Scientist: The target is a phage gp6-like head-tail connector protein: MDEHKLLKPFKERMRVFHDLDDDNLSLILKSSESALKGLLGFDLMDYESGKELIMERSRYVFNDCLELFYDSFKNEIARLAIEEMEREYESKNDSTI

The starting binder is a nanobody, numbered sequentially along its chain: QVQLVESGGALVQPGGSLRLSCAASGFTISTSIMRWYRQAPGKEREWVAGINPRVDVTSYEDSVKGRFTISRDDARNTVYLQMNSLKPEDTAVYYCAKVEYSSSRGRYAYWGQGTQVTVSS

Predicted complex (target, then binder):
């Protein structure tokens, strides 16, 4: 099982000081990343606020509070969507015609 | 196949208005992040406006806020840029774009061919 890149900071936030749940915590983080990418339409790992949202969604999942996450973070989600659109965008990769 | 076709560019006087269209095919705009860019002669392409319909967010580059409005018509699969109070510095070729991520290519954009907007007396 590949460890999620946010596992260490997530464990610190959750105050988890052992490694017994690392696979489960990584799966929760992967699920949150996928769900938020599906919601917003872009990769959140490119943004510090996106990493924050992934960890906060994961904390809500871990505490059985997922139904409360989206309303609690609606403003942060909207701000990230604006940040992504206002980012200077280059055509570093080829465009397809 | 993804295709974007811009239209509506014209020559207008300062203070005039234009509505640009971006007709999309090969994908559905109702769930896609769509953007307008512009490129003036001898300058780099710059972002103008964007719409993320997934979360109902629009955003604009500072110099066009209050003058330009991005919108969409899902039935026609078309994105619009309403441009009011046009200034000579708005003169550019305007492009619409769809940005995607591919695990093999990273982040990349589909571009239209552009439509020329000229603001001159």
């Amino acid at each position: 099982m590949d460890e999620h890149k946010l596992l260490k900071p997530f464990k610190e936030r959750m105050r988890v000081f052992h490694d017994l749940d690392d696979d489960n915590l990584s799966l929760i983080l992967k699920s949150s990343e996928s769900a938020l990418k599906g919601l917003l339409g872009f990769d959140l790992m490119d943004y510090e606020s996106g990493k924050e949202l992934i960890m906060e969604r994961s904390r809500y999942v871990f505490n059985d509070c997922l139904e409360l996450f989206y309303d609690s973070f609606k403003n942060e989600i909207a701000r990230l969507a604006i940040e992504e659109m206002e980012r200077e965008y280059e055509s570093k990769n080829d465009s397809t015609i | 196949q993804v295709q974007l076709v811009e239209s509506g560019g014209a020559l207008v006087q300062p203070g005039g208005s234009l509505r640009l269209s971006c007709a999309a095919s090969g994908f559905t705009i109702s769930t896609s992040i769509m953007r307008w860019y512009r490129q003036a002669p001898g300058k780099e392409r710059e972002w103008v406006a964007g719409i993320n319909p997934r979360v109902d967010v629009t955003s604009y580059e500072d110099s066009v806020k209050g003058r330009f409005t991005i919108s969409r018509d899902d039935a026609r699969n078309t994105v619009y840029l309403q441009m009011n109070s046009l200034k000579p510095e708005d003169t550019a070729v305007y492009y619409c774009a769809k940005v995607e991520y591919s695990s093999s290519r990273g982040r990349y954009a589909y571009w239209g061919q552009g439509t020329q907007v000229t603001v001159s007396s």

Colleague: All structures here, and all verdicts on whether binding rises, falls or holds, are computed rather than measured.

Scientist: The first round makes two replacements in the binder's CDR2 loop, R54S and S59G. How does it fare?

Colleague: It ranks far worse than the start. Binder R54 hydrogen-bonds to the backbone of target G38 and lies against L39, L40 and G41, while binder S59 touches target I82 and hydrogen-bonds to E86. Shortening both side chains plausibly removes that support, but the variant has no reliable pose, and their effects can't be separated.

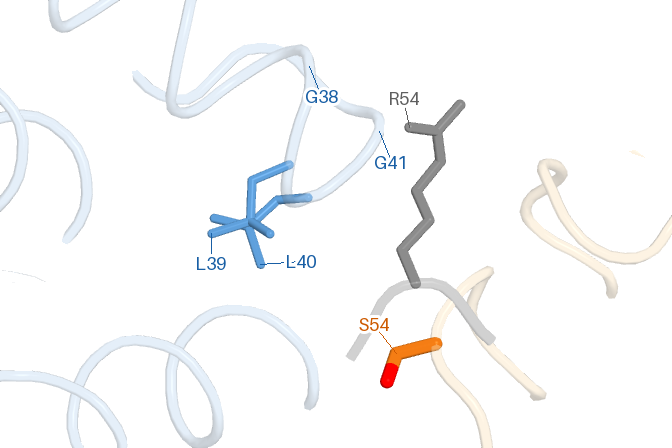
R54S, with the variant laid onto the earlier pose: old side chain gray, new one orange, and target G38, L39, L40 and G41 blue. Only one of the repeated predictions is pictured each time, with dashes for its possible hydrogen bonds; the discussion ignores those that don't recur across predictions.

Scientist: What about V55I in CDR2 with A109I in CDR3?

Colleague: That pair also ranks far worse. Binder V55 rests on target L39 and L40, and binder A109 just grazes target D94 and T96. Added bulk may be the trouble at either site, though the variant's placement is too uncertain to tell.

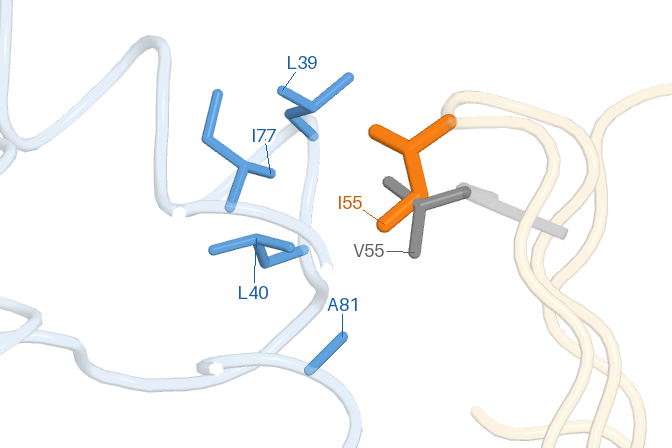
V55I beside target L39, L40, I77 and A81.

Scientist: And G106A alone, in CDR3?

Colleague: The ranking is about the same, so the starting design stays. Neither glycine nor alanine keeps a steady contact with the target, which may be why an extra methyl group matters little.

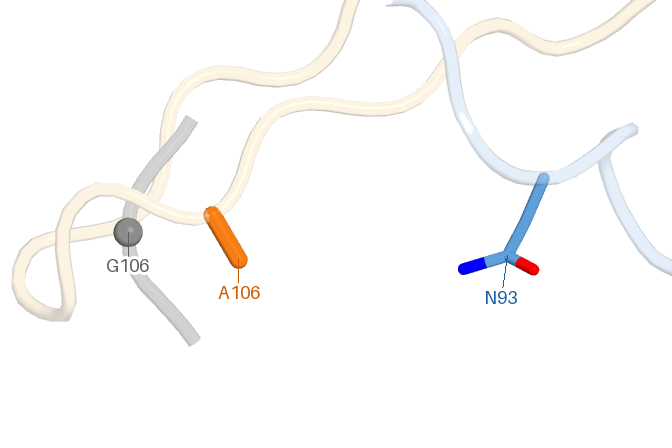
G106A with target N93.

Scientist: Back in CDR2, what does V55D do?

Colleague: It ranks far worse, with no dependable pose. Valine offers target L39 and L40 a nonpolar surface. Aspartate is similar in size but charged, and it would probably have to shed water there with little in return.

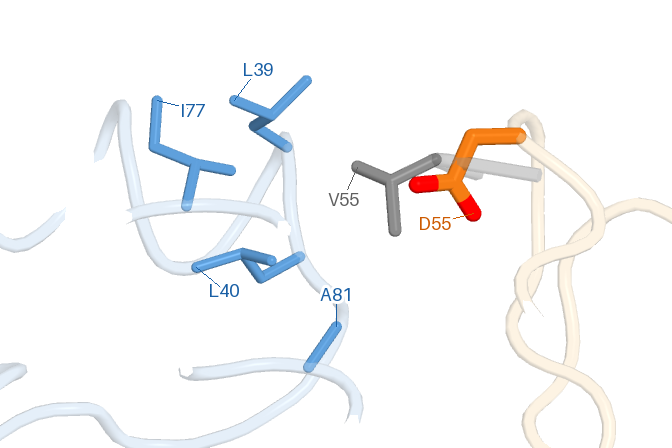
V55D laid onto the earlier pose, with target L39, L40, I77 and A81.

Scientist: How does Y101H in CDR3 compare?

Colleague: It comes out roughly level and isn't kept. Tyrosine lies against target D43, whereas histidine meets F42, and binder I33 loses touch with target G41. The smaller ring seems to change neighbours for no net benefit.

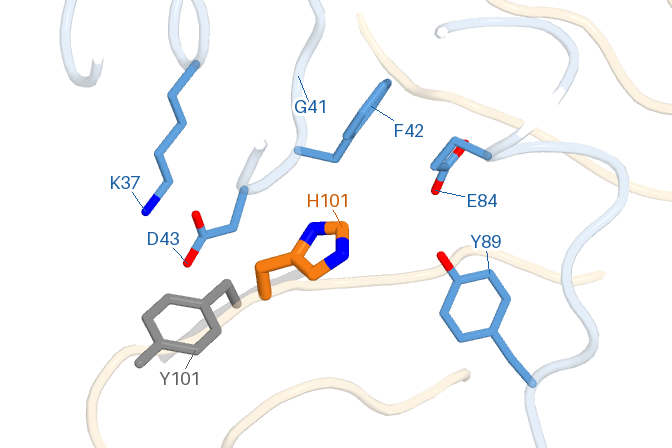
Y101H among target K37, G41, F42, D43, E84 and Y89.

Scientist: The next round combines V99T, Y101S and G106R, all in CDR3. What happens?

Colleague: This ranks better and becomes the best design so far. Threonine, shaped like valine, stays against target Y89, serine gives up the contact with target D43, and arginine forms a salt bridge with target E90. Binder R35 also gains hydrogen bonds to the backbone of target E84 and M85, and settles against M85. Against that, binder I33 leaves target G41 and binder S59 loses its bond to target E86. No single replacement can take the credit.

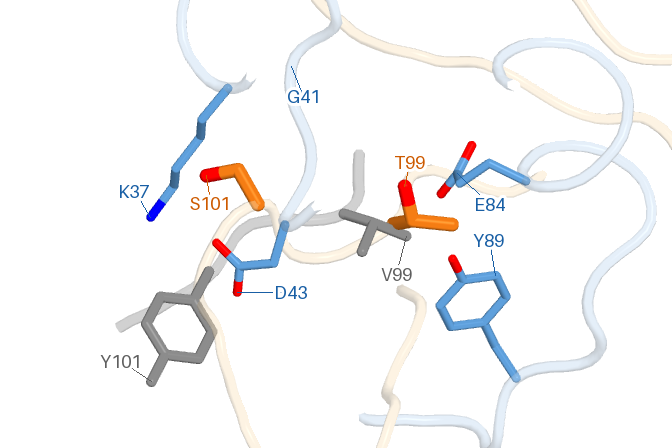
Y101S and V99T with target K37, G41, D43, E84 and Y89.

Scientist: With those three in place, what comes of P53L in CDR2 and A109Y in CDR3?

Colleague: The design ranks better again, and both are carried forward. The contacts don't readily explain it. Position 53 has no lasting partner before or after, and tyrosine loses alanine's contact with target Y89 and its backbone bonds to E90 and K92. Elsewhere the changes are mixed: binder N52 now meets target M85 as binder V57 leaves it, and binder S59 regains its bond to target E86.

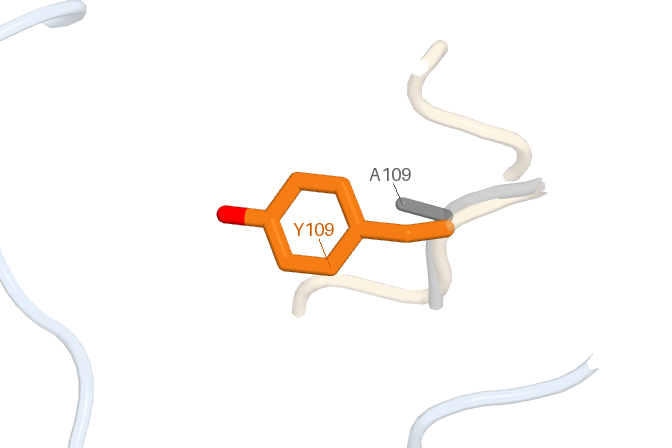
A109Y, with the old binder laid onto the new pose and no target residue near enough to draw.

Scientist: Then R54T in CDR2 together with R107F in CDR3?

Colleague: They rank worse than the best design so far. Threonine touches target L39 but lacks arginine's bond to the G38 backbone. Phenylalanine lies against target R87 and Y89 and pairs its backbone with E90, yet cannot keep the salt bridge from binder R107 to target E84. Either lost polar contact could outweigh the new packing.

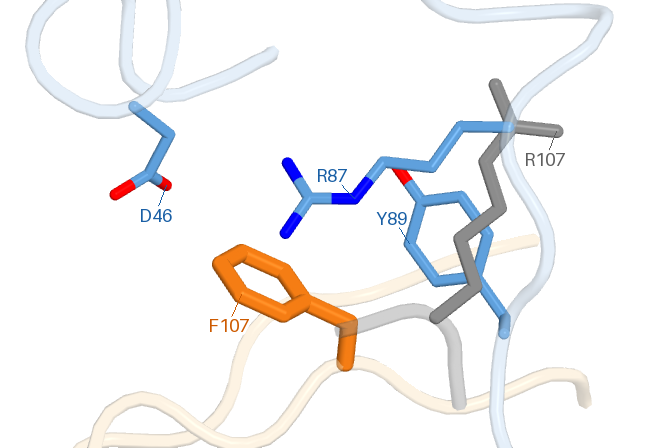
R107F with target D46, R87 and Y89, the old binder laid onto the new pose.

Scientist: What about G50L, at the start of CDR2?

Colleague: It ranks far worse, and the binder can't be placed with confidence. Glycine only brushes target M85. Its lack of a side chain may leave room for that methionine, room a leucine would take away.

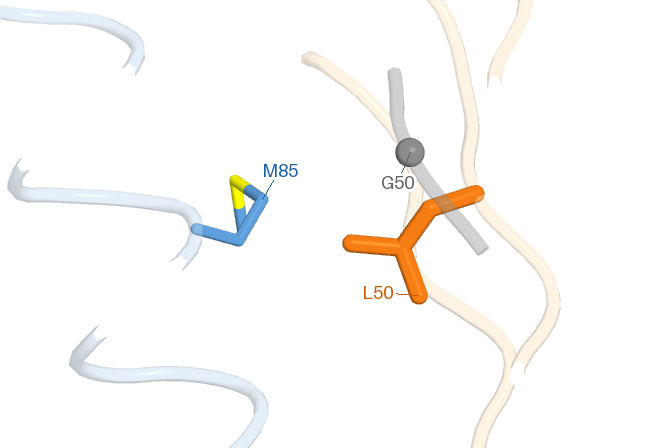
G50L next to target M85.

Scientist: R106G returns a CDR3 position to its original residue. How does that go?

Colleague: It ranks better and is now the best design so far. By this stage binder R106 no longer holds its salt bridge, or any steady contact. Glycine merely skims target Y89, E90 and K92, but binder R107 gains a backbone pairing with target K92, and binder Y109 a backbone hydrogen bond to target N93. Binder R35 loses its bond to target M85. Glycine's flexibility may help the neighbouring residues settle along the target.

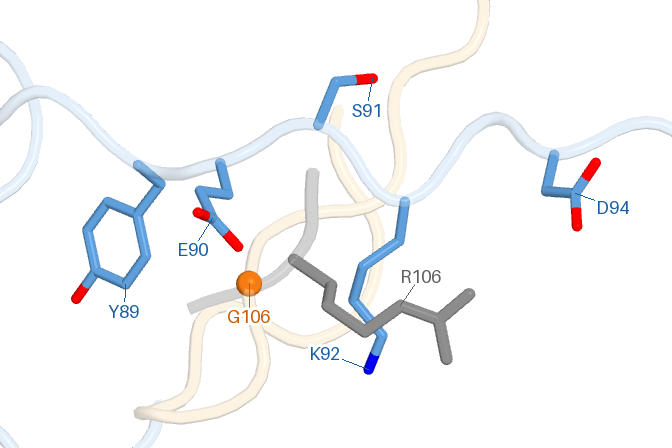
R106G with target Y89, E90, S91, K92 and D94.

Scientist: From there, what do N52W in CDR2 and S103R in CDR3 give?

Colleague: A design that ranks far worse and has no trustworthy pose. Binder N52 hydrogen-bonds to the backbone of target L40 and touches M85, while binder S103 hardly reaches target D46 and Y89. Tryptophan may be too large for the asparagine's place, but the arginine could contribute too.

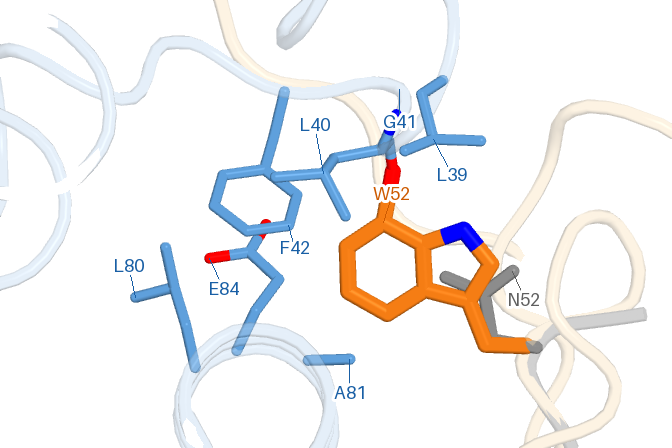
N52W among target L39, L40, G41, F42, L80, A81 and E84.

Scientist: Next come S59D in CDR2 and R105S and R107H in CDR3. The result?

Colleague: The set ranks worse, and the pose moves. Binder S59 hydrogen-bonds to target E86, whereas aspartate puts a negative charge beside that glutamate. Histidine at 107 stays on target Y89 and bonds to D46, but loses the E84 salt bridge and the bonds to the backbones of E84, R87 and K92. Position 105 loses only a faint touch on target K92. Repulsion and the loss of R107's network are both plausible causes.

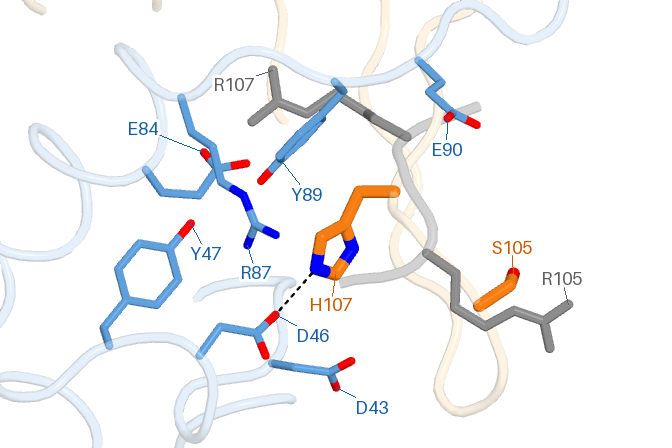
R107H and R105S with target D43, D46, Y47, E84, R87, Y89 and E90.

Scientist: How about R54L and V57M in CDR2, plus S102F in CDR3?

Colleague: That round ranks far worse, with no reliable placement. Leucine's side chain cannot replace binder R54's hydrogen bonds to the backbone of target G38 and L39. Binder V57 fits against A78, A81 and I82 on a target helix, where methionine may be too long. Binder S102 touches target Y89 and bonds to E84, and phenylalanine lacks its hydroxyl. Any of these could matter.

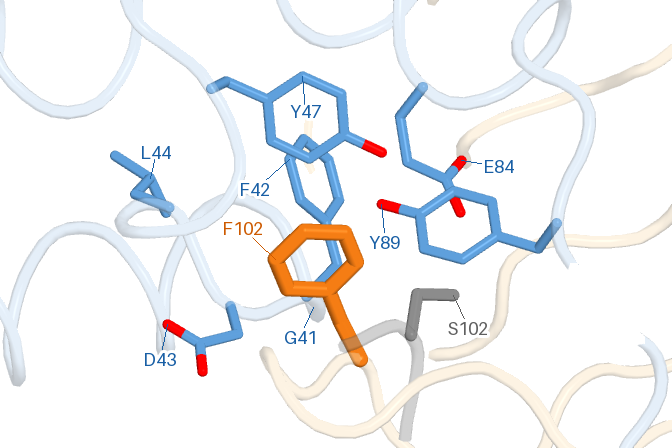
S102F laid onto the earlier pose, with target G41, F42, D43, L44, Y47, E84 and Y89.

Scientist: And V57I, S59F and S102A, in those same loops?

Colleague: Again the design ranks far worse. Isoleucine keeps target A78 and A81 but loses I82. Phenylalanine covers target I82 and E86 without serine's hydrogen bond, and alanine drops the bond to target E84. The binder's framework W47 also comes away from target M85 and E86, suggesting that the added bulk disturbs nearby packing.

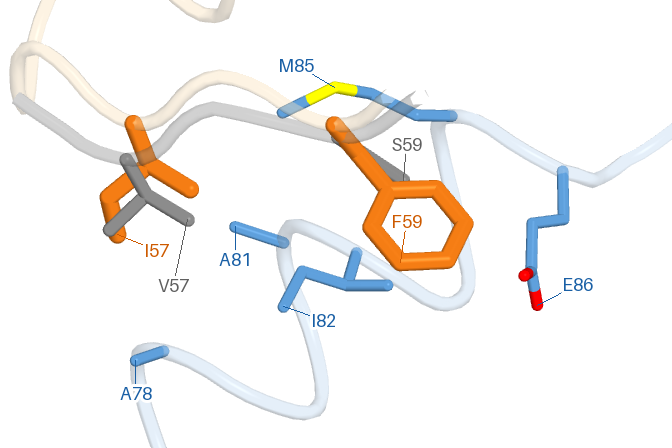
V57I and S59F with target A78, A81, I82, M85 and E86.

Scientist: What happens with one replacement in each CDR, in order I33R, S59G and Y109R?

Colleague: Together they rank worse. Binder I33 rests on target M85; arginine instead forms a salt bridge with E84 and bonds to the G41 backbone. Glycine, however, loses the bond to target E86, and binder R109 loses tyrosine's contacts with target S91 and N93. The binder shifts, and its R107 lets go of target R87 and K92. The new salt bridge apparently doesn't repay those losses.

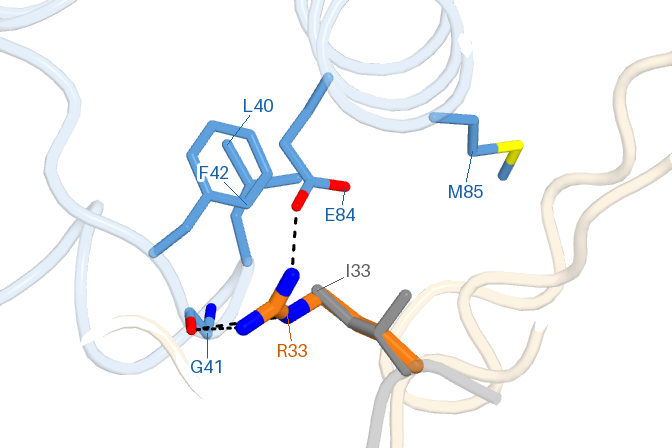
I33R with target L40, G41, F42, E84 and M85.

Scientist: What does R54V do on its own in CDR2?

Colleague: It ranks far worse, which isolates the importance of this position. Arginine bonds to the backbone of target G38 and L39 and lies along L40 and G41, while valine touches only L39. A target helix ends here, and its exposed carbonyls probably suit a long, positive hydrogen-bond donor. The pose also changes, costing binder R107 its bonds to target R87 and E90. That reading fits the serine, threonine and leucine variants too.

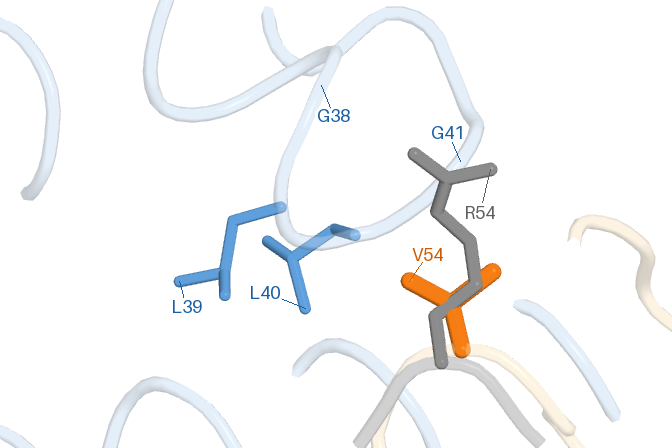
R54V beside target G38, L39, L40 and G41.

Scientist: And D56G in CDR2 with R105E and Y109D in CDR3?

Colleague: This combination ranks worse. Position 56 has no stable contact either way. Glutamate turns a slight touch on target K92 into a salt bridge, and aspartate trades target S91 and N93 for backbone pairing with E90 and K92. But the binder moves: its I33 and S59 leave target M85, and its R107 loses the bond to target E84's backbone. Those losses may outweigh the gains.

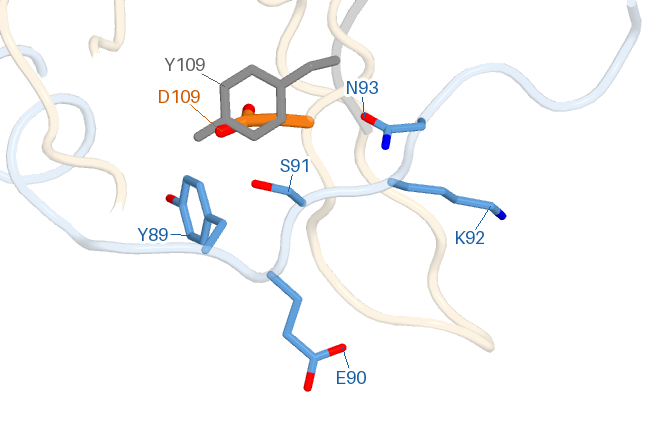
Y109D with target Y89, E90, S91, K92 and N93.

Scientist: Which design is best overall?

Colleague: The one from the R106G round, which carries P53L, V99T, Y101S and A109Y. It ranks far better than the start, with a confidently predicted interface. Its sequence is: QVQLVESGGALVQPGGSLRLSCAASGFTISTSIMRWYRQAPGKEREWVAGINLRVDVTSYEDSVKGRFTISRDDARNTVYLQMNSLKPEDTAVYYCAKTESSSSRGRYYYWGQGTQVTVSS

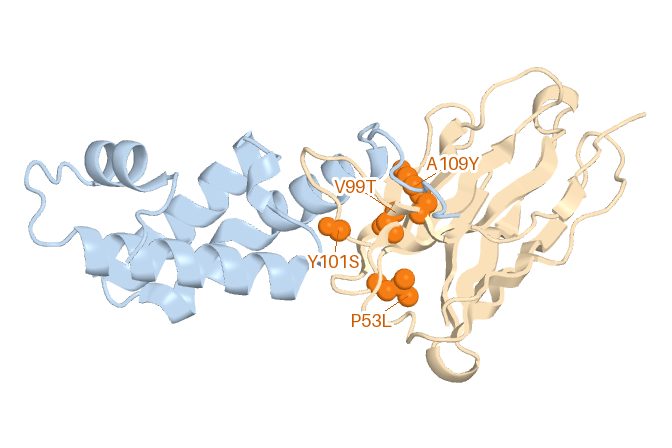
The final complex, with the target pale blue, the binder pale orange and side chains that differ from the start as orange spheres.

Scientist: So what does this target want from a binder?

Colleague: In CDR2, the predictions favor arginine at 54 for the backbone of target G38 and L39, nonpolar valine at 55 against target L39 and L40, and glycine at 50 beside target M85. Single replacements support each of those. Combined replacements suggest keeping binder N52 for the target's L40 backbone, compact V57 for its helix, and small, polar S59 for its E86. Binder I33 and W47 add nonpolar cover for target M85.

Around target E84, the favored partners are positive binder R35 and R107 and the hydrogen-bonding S102. Flexible G106 ranks above arginine, perhaps by helping CDR3 pair with the target loop from E90 to N93. The predictions argue against shortening 54, placing negative charge at 55 or probably 59, and adding bulk at 50 or, less certainly, 52, 57 and 59. They also favor preserving these contacts over adding a salt bridge at their expense.